# Fitting a minibinder to a V-type proton ATPase subunit

A tyrosine on one of the target's helices offered a binder both an aromatic ring to lean on and a hydroxyl for hydrogen bonding. The target was a V-type proton ATPase subunit from Bilateria, or possibly one domain of it. The starting binder had 68 residues and met it with two helices, two strands and their loops. All structures and binding outcomes here came from computational prediction, not measurement.

Target sequence: MKGHMFNIDNGYLEGLCRGFKNGILKQTDYLNLVQCETLEDLKLHLQSTDYGNFLANVPSPMQTSVIDDKLREKMVTEFQHMRNHSVGELATFLDFITYSYMIDNIILLITGTLHQRPIAELFCQRIGGETEEVMCELLAFEADRRAFIITINSFGTELTKDEREKLYPTCGKLYPDGLKALARADDYDQVRSVAEYYSDYKMCFEGAGTNPGEKTLEDKFFEHEVKLNVNGFMQQFHFGIFYSFLKLKEQECRNIIWIAECVAQKHRAKIDNYIPIF

Starting binder sequence: NREERRRVIELLEELLEALADPDATDEEINRKSRELGKAAYRYFVSEGERVYFFDDGNGPPMLFYLRN

Co-folded model of the target and the binder:
């Protein structure tokens, strides 16, 4: 049975990961953070959370870039703790998502695009079962989001439709027919028309606006990503919970940095635009 | 510079090849990932990019792009 793929050591790490879930900031935490008037206020509120004294050695006045560095350090520490206590196929899985993460970041920074099939997907297919089901859904969304962003960002550039198509991931729900239609799109409205054939993407585009104060399409994609990864924690006995934890912590970091930037720049009109997780 | 960029691309291709090779050992893959991560970190910092890099020598390094 699929649940029997977990041995006692993996059960301990799943319990530890679910304990980290309890440390993920809740809506009440965000309500407190958005009330902060200074970054020192924000530091003080985070001290009452699992972040604790993570900013203790940051000299005043604090810069948001330094807060971002410390948030990443905390996330890496939590992930490394899980990796250092993992064995067997779980350790291999965590290593593969680490390789994939590094490779994707390097490709993005060098080319401005992501065009490689996720290596973690191949390993998830080998594991099978619930891990494969959960990971395939998460990775398919990531691939499709990238294809939408590549297309939208290509408008008004020298990138031809043929060149654009070559940059798409060759996977996801859009593959192959949705990607062919997307490659031929001339403007945002045509991209929206492609998305209308996919109910989850249709809802993202319908909820997105261009007026000040409205959520952007990127915000709607992050909301959907959060929904998928939160759903991963609702299922038991799959390795995907560790990937979902990492993705949710990334969103938490984005939320805290968004609020911190709004506080630092005194631009509070959109301070509530963070993406709630739980 | 262009030499550092080319070196990053070369190391990236080497790591991708090793990941696809069923005979590659975990130690070989980790070594290549470390070489790539260090070269990439050096290149991106020299280009003014903000990246977070972690390598304690025990497992694969981690590299994250940071917003400015």

A script chose the changes, each time applying them to the best binder so far, called the working design.

## The face around the target's Tyr99 and Ile106

Flagging p.Leu36Ala: probably looser than the starting design, by prediction. Leu36, in the binder's second helix, had rested against the target's Ile106, whereas alanine only grazed Ile106 and Met102. Cutting back to a methyl group likely left this hydrophobic spot underfilled.

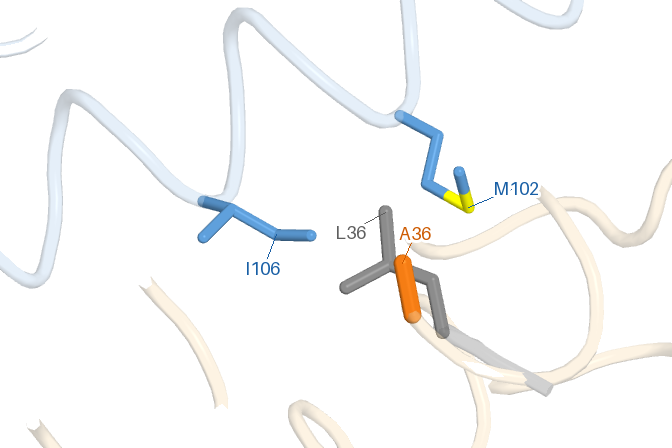
The p.Leu36Ala change beside Met102 and Ile106, with the old side chain gray, the new one orange and target residues blue. In every panel, a dashed line is a polar contact in that particular model; the text goes by what most predictions agree on, which may be fewer bonds.

Bottom line on p.Leu16Ile with p.Leu19Val: improved predicted binding. In the binder's first helix, Ile16 kept leucine's contact with the target's Ile103, while Val19 kept the target's Phe96 and Tyr99 and added Ile119. Binder Asp26 and Asn30 gained backbone hydrogen bonds with that tyrosine. The branched side chains may have seated the helix better, though neither was tested alone. Both were carried forward.

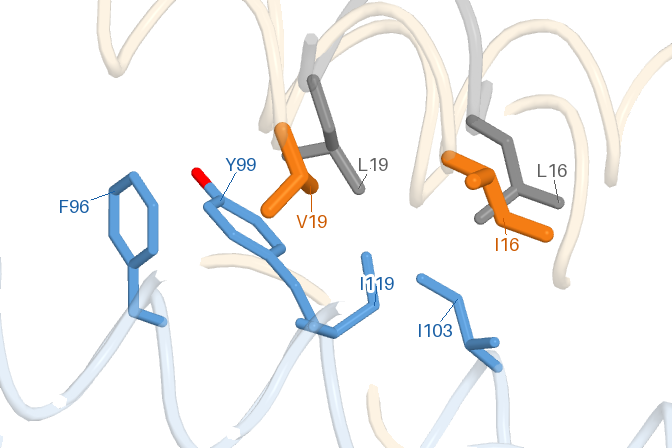
The p.Leu16Ile and p.Leu19Val changes with the target's Phe96, Tyr99, Ile103 and Ile119.

Consider p.Phe44Tyr, which greatly worsened predicted binding. Phe44, in the second helix, had lain against the target's Ile106, Leu109 and Ile110. Tyrosine hydrogen-bonded to the Ile106 backbone but lost Ile110, and the backbone bonds with the target's Tyr99 disappeared. A hydroxyl seemed a poor fit among these aliphatic side chains, even with a partner.

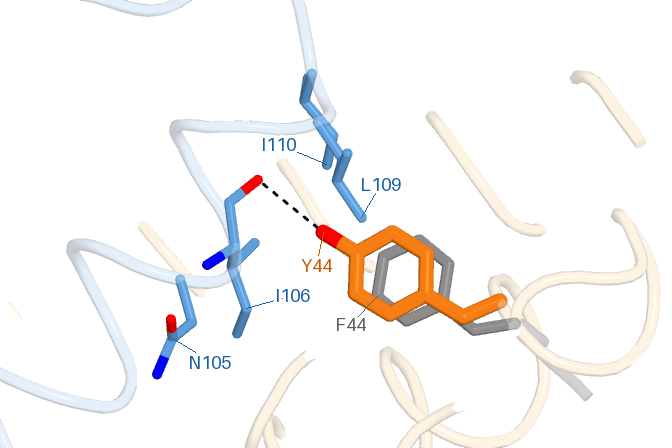
The p.Phe44Tyr change with the target's Ile106, Leu109 and Ile110.

Following p.Leu63Val, the binder was predicted to hold the target far less tightly. This second-strand position kept its backbone hydrogen bond with the target's Asn105 but no longer touched Met102. Valine was probably too short to reach from the strand to the target's helix.

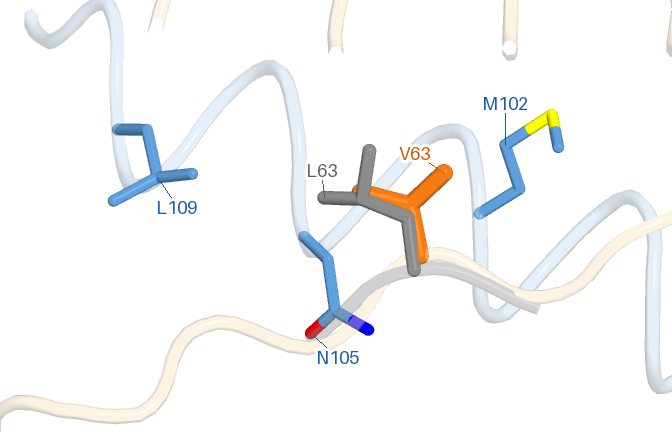
The p.Leu63Val change with the target's Met102, Asn105 and Leu109.

Re: p.Phe44Trp, the modelled binding was far looser. Tryptophan touched the same target residues as phenylalanine, Ile106, Leu109 and Ile110, so local contacts did not explain the drop. Farther off, binder Asp26 lost the target's Tyr99 and binder Tyr52 lost Arg72. As with tyrosine, a larger side chain may have shifted the binder.

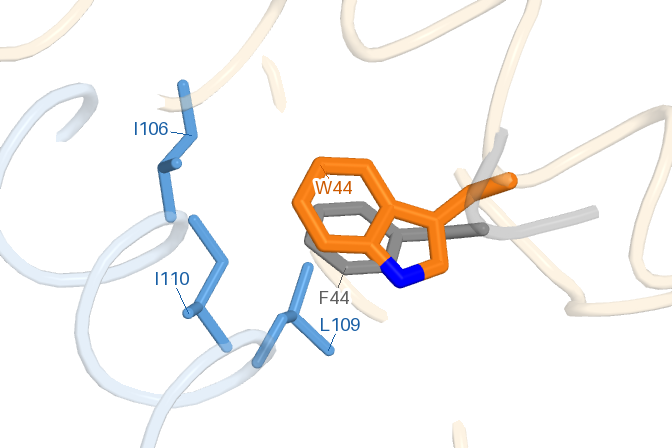
The p.Phe44Trp change with the target's Ile106, Leu109 and Ile110.

Flagging p.Ser33Val: predicted to be much looser than the working design. Both side chains touched the target's Tyr99 from the second helix. With valine, however, binder Asp26 and Asn30 lost their backbone bonds with that tyrosine, although Asn30 formed another hydrogen bond to it. The extra bulk perhaps crowded a close approach.

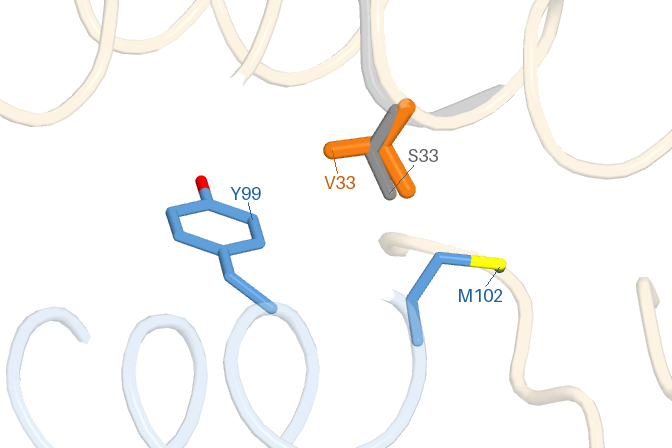
The p.Ser33Val change with the target's Tyr99 and Met102.

## The loops and neighbouring hydrophobic positions

Bottom line on p.Glu49Asp: poorer predicted binding. Glu49, in a binder loop, had leaned on the target's Leu109, while aspartate made no lasting contact. The charge was unchanged, so glutamate's extra methylene probably supplied useful reach.

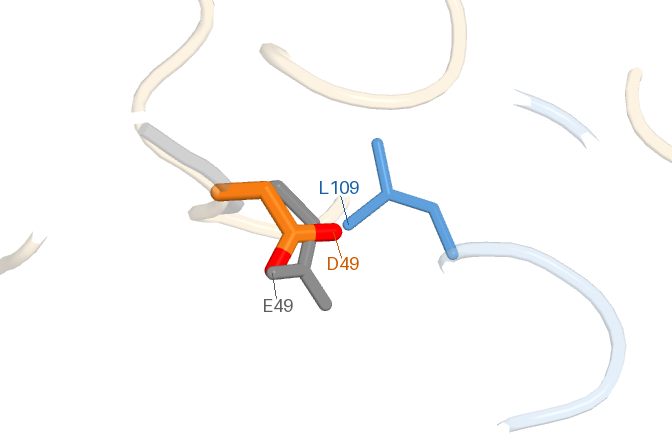
The p.Glu49Asp change with the target's Leu109.

Consider p.Leu12Phe with p.Asp56Ile, which sharply worsened predicted binding. Leu12, in the first helix, had nestled against the target's Ile103, Ile106 and Ile107, and the loop residue Asp56 had hydrogen-bonded to the target's Asn84. The prediction could not place the altered binder reliably, leaving no new contacts to interpret. Isoleucine could not have made that side-chain bond, but the two effects were inseparable here.

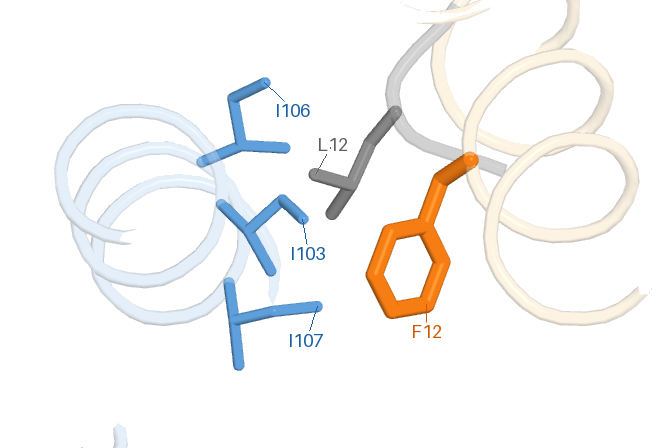
The p.Leu12Phe change with the target's Ile103, Ile106 and Ile107.

Following p.Val19Tyr, the binder was expected to bind far less tightly. Tyrosine kept valine's contacts with the target's Phe96, Tyr99 and Ile119, reached Leu122 and hydrogen-bonded to Ser100. Yet the backbone bonds with Tyr99 vanished, and binder Leu36 lost the target's Met102. The ring may have propped the helices away from the target, costing more than it gained.

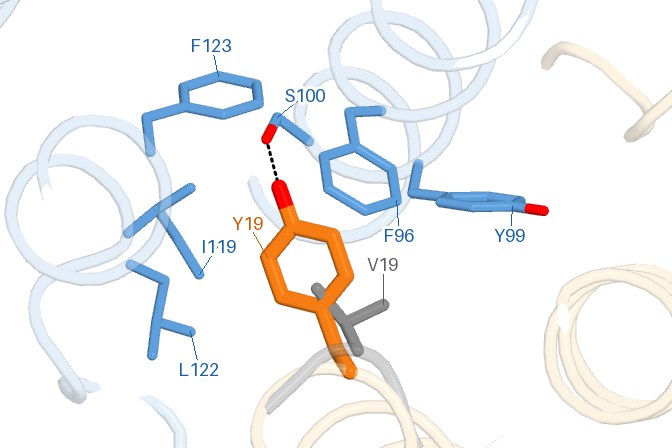
The p.Val19Tyr change with the target's Phe96, Tyr99, Ser100, Ile119 and Leu122.

Re: p.Leu63Phe, predicted binding was tighter. Phenylalanine preserved leucine's contact with the target's Met102 and backbone bond with Asn105, and also spread across Asn105, Ile106 and Leu109. Binder Phe44 gave up Ile106, and the backbone bonds with the target's Tyr99 were lost, so these were evidently dispensable. Together with the valine result, this suggested a space that rewarded hydrophobic bulk. Phe63 joined the working design.

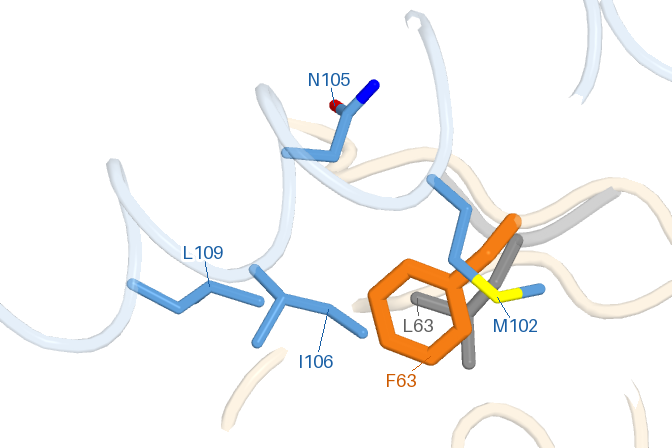
The p.Leu63Phe change with the target's Met102, Asn105, Ile106 and Leu109.

Flagging p.Val19Ile with p.Asn68Glu: probably indistinguishable from the working design in predicted binding. Isoleucine matched valine's contacts with the target's Phe96, Tyr99 and Ile119. At the binder's C-terminus, glutamate lost asparagine's hydrogen bond to the target's Asp68, perhaps through charge repulsion. Either both changes mattered little or they offset each other, and neither was kept.

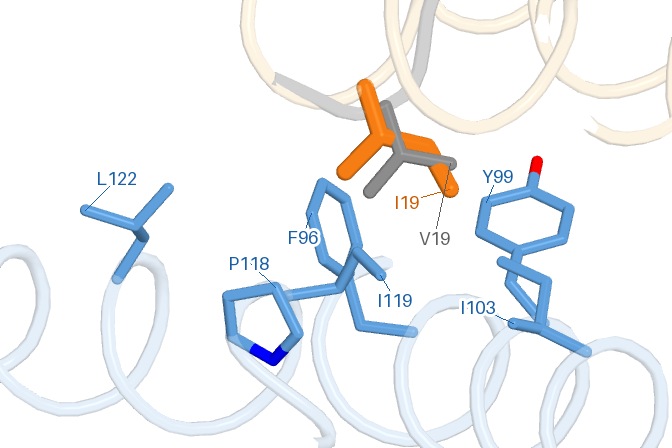
The p.Val19Ile change with the target's Phe96, Tyr99 and Ile119.

Bottom line on p.Pro61Tyr: poorer computed binding. Proline, in the loop before the second strand, had sat against the target's Met102, while tyrosine merely brushed Met102 and Thr98. Binder Tyr65 also lost a backbone bond with the target's Asn105. Proline's rigidity may have helped position the strand.

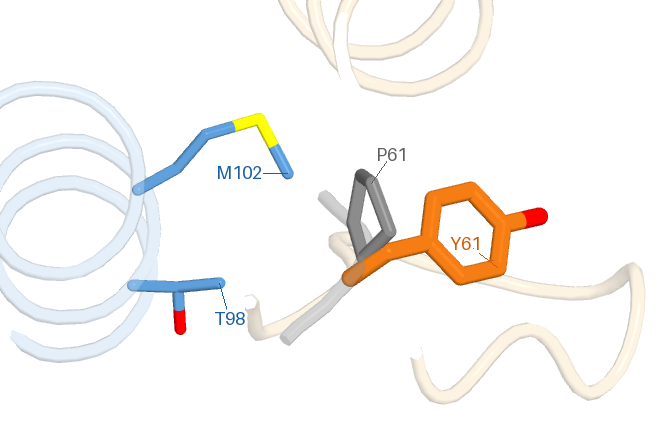
The p.Pro61Tyr change with the target's Thr98 and Met102.

## The strands against the target's Arg72 to Asn84

Consider p.Phe54Gln, which improved predicted binding. Phe54, in the first strand, had lain against the target's Val76 and Gln80. Glutamine kept Val76 and hydrogen-bonded to Thr77 and Gln80, including a backbone bond with the latter. Nearby, binder Asp56 bonded to the target's Asn84. An amide apparently suited this polar stretch better than a ring that could not satisfy its polar groups. Gln54 was retained.

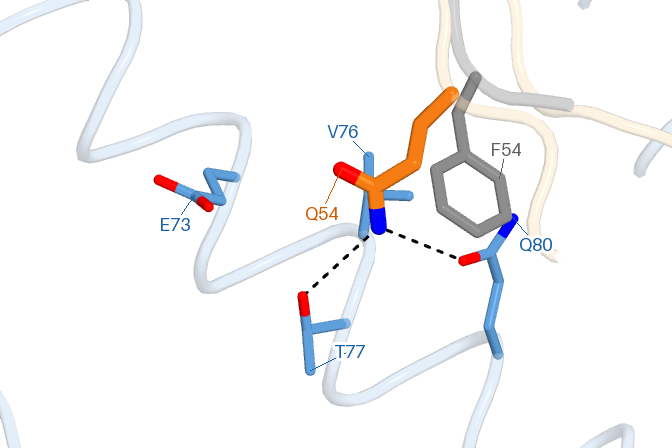
The p.Phe54Gln change with the target's Val76, Thr77 and Gln80.

Following p.Ile29Arg with p.Phe64Leu, the binder was predicted to bind more tightly. In the second helix, arginine kept isoleucine's contact with the target's Tyr99 and added Phe96, as suited a long side chain able to lie along aromatic rings. In the second strand, leucine kept the target's Tyr101 but traded Met75 and Val76 for Arg72. The gain could not be assigned to either change, and both entered the working design.

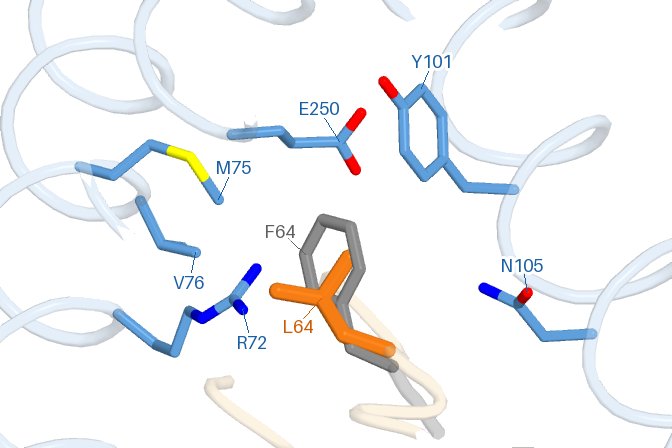
The p.Phe64Leu change with the target's Arg72, Met75, Val76 and Tyr101.

Re: p.Gln54Lys with p.Leu64Met, modelled binding was looser. Lysine still touched the target's Val76 and bonded to Thr77, but of the hydrogen bonds with Gln80, only the backbone one survived. Methionine kept the target's Tyr101 and exchanged Arg72 for Met75. Losing an amide that could both donate and accept hydrogen bonds may have hurt, though methionine could equally have been responsible.

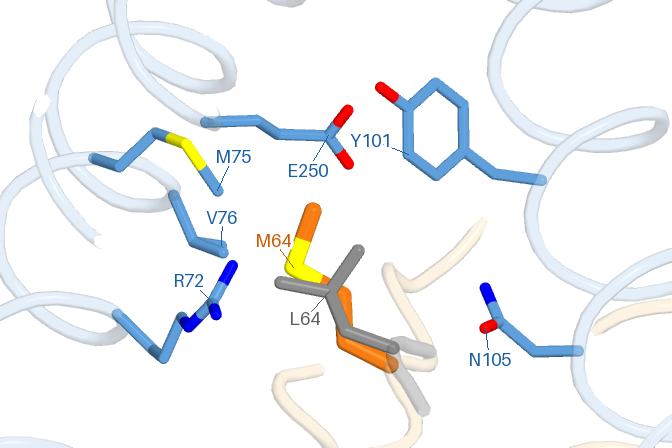
The p.Leu64Met change with the target's Arg72, Met75 and Tyr101.

## The target's isoleucine cluster and the loop near Ser65

Flagging p.Leu12Phe with p.Leu36Phe: probably looser than the working design, as modelled. Phe12 kept the target's Ile103 but swapped Ile106 for Ile107, and Phe36 retained leucine's contacts with the target's Met102 and Ile106. Binder Glu49, Val51 and Phe63 all lost the target's Leu109, and binder Asp26 came close to the like-charged target Asp95. Together the rings may have overfilled the space and tilted the binder.

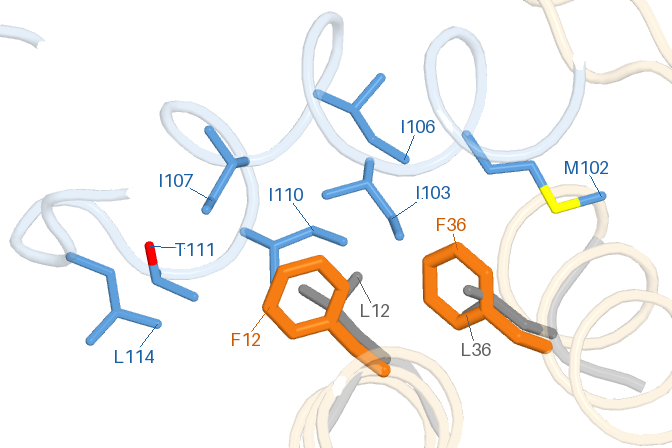
The p.Leu12Phe and p.Leu36Phe changes with the target's Met102, Ile103, Ile106 and Ile107.

Bottom line on p.Leu12Phe with p.Arg50Tyr: predicted binding essentially unaffected. Phe12 added the target's Ile107 to Ile103 and Ile106. In the loop, tyrosine kept arginine's contact and hydrogen bond with the target's Ser65 but gave up the salt bridge with Asp69. Phe12 was thus tolerable in this pairing, so its earlier setbacks could not be blamed on it alone. Neither change was kept.

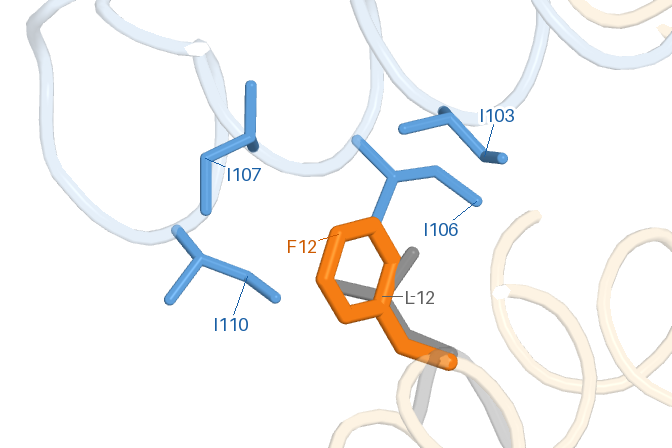
The p.Leu12Phe change with the target's Ile103, Ile106 and Ile107.

## The whole interface

The best design carried p.Leu16Ile, p.Leu19Val, p.Ile29Arg, p.Phe54Gln, p.Leu63Phe and p.Phe64Leu. Its predicted binding was far better than the starting design's, and its interface was modelled with confidence.

Final binder sequence: NREERRRVIELLEELIEAVADPDATDEERNRKSRELGKAAYRYFVSEGERVYFQDDGNGPPMFLYLRN

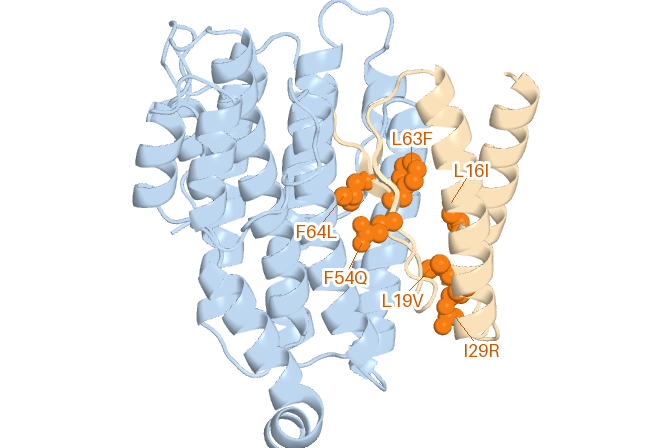
The final complex, with the target pale blue, the binder pale orange and the side chains that differ from the start as orange spheres.

The predictions favored closely sized hydrophobic side chains along the target's surface from Phe96 to Ile110. On the binder, that meant Phe63 across the target's Met102, Asn105, Ile106 and Leu109, supported by Leu12, Ile16, Leu36 and Phe44. Around the target's Tyr99, they favored a compact aliphatic residue at binder position 19 and a small serine at 33. Arg29 and Leu64 were supported only as a pair.

Toward the target's Thr77, Gln80 and Asn84, they favored hydrogen-bonding partners, chiefly binder Gln54, with Asp56 alongside. In the binder's loops, they preferred the reach of Glu49 and the proline at 61.

The predictions argued against shortening binder positions 36, 49 or 63, enlarging 33 or 44, placing tyrosine at 19 or 61, and putting phenylalanine at 12 and 36 together. New contacts tended to pay only when the rest of the binder stayed well seated.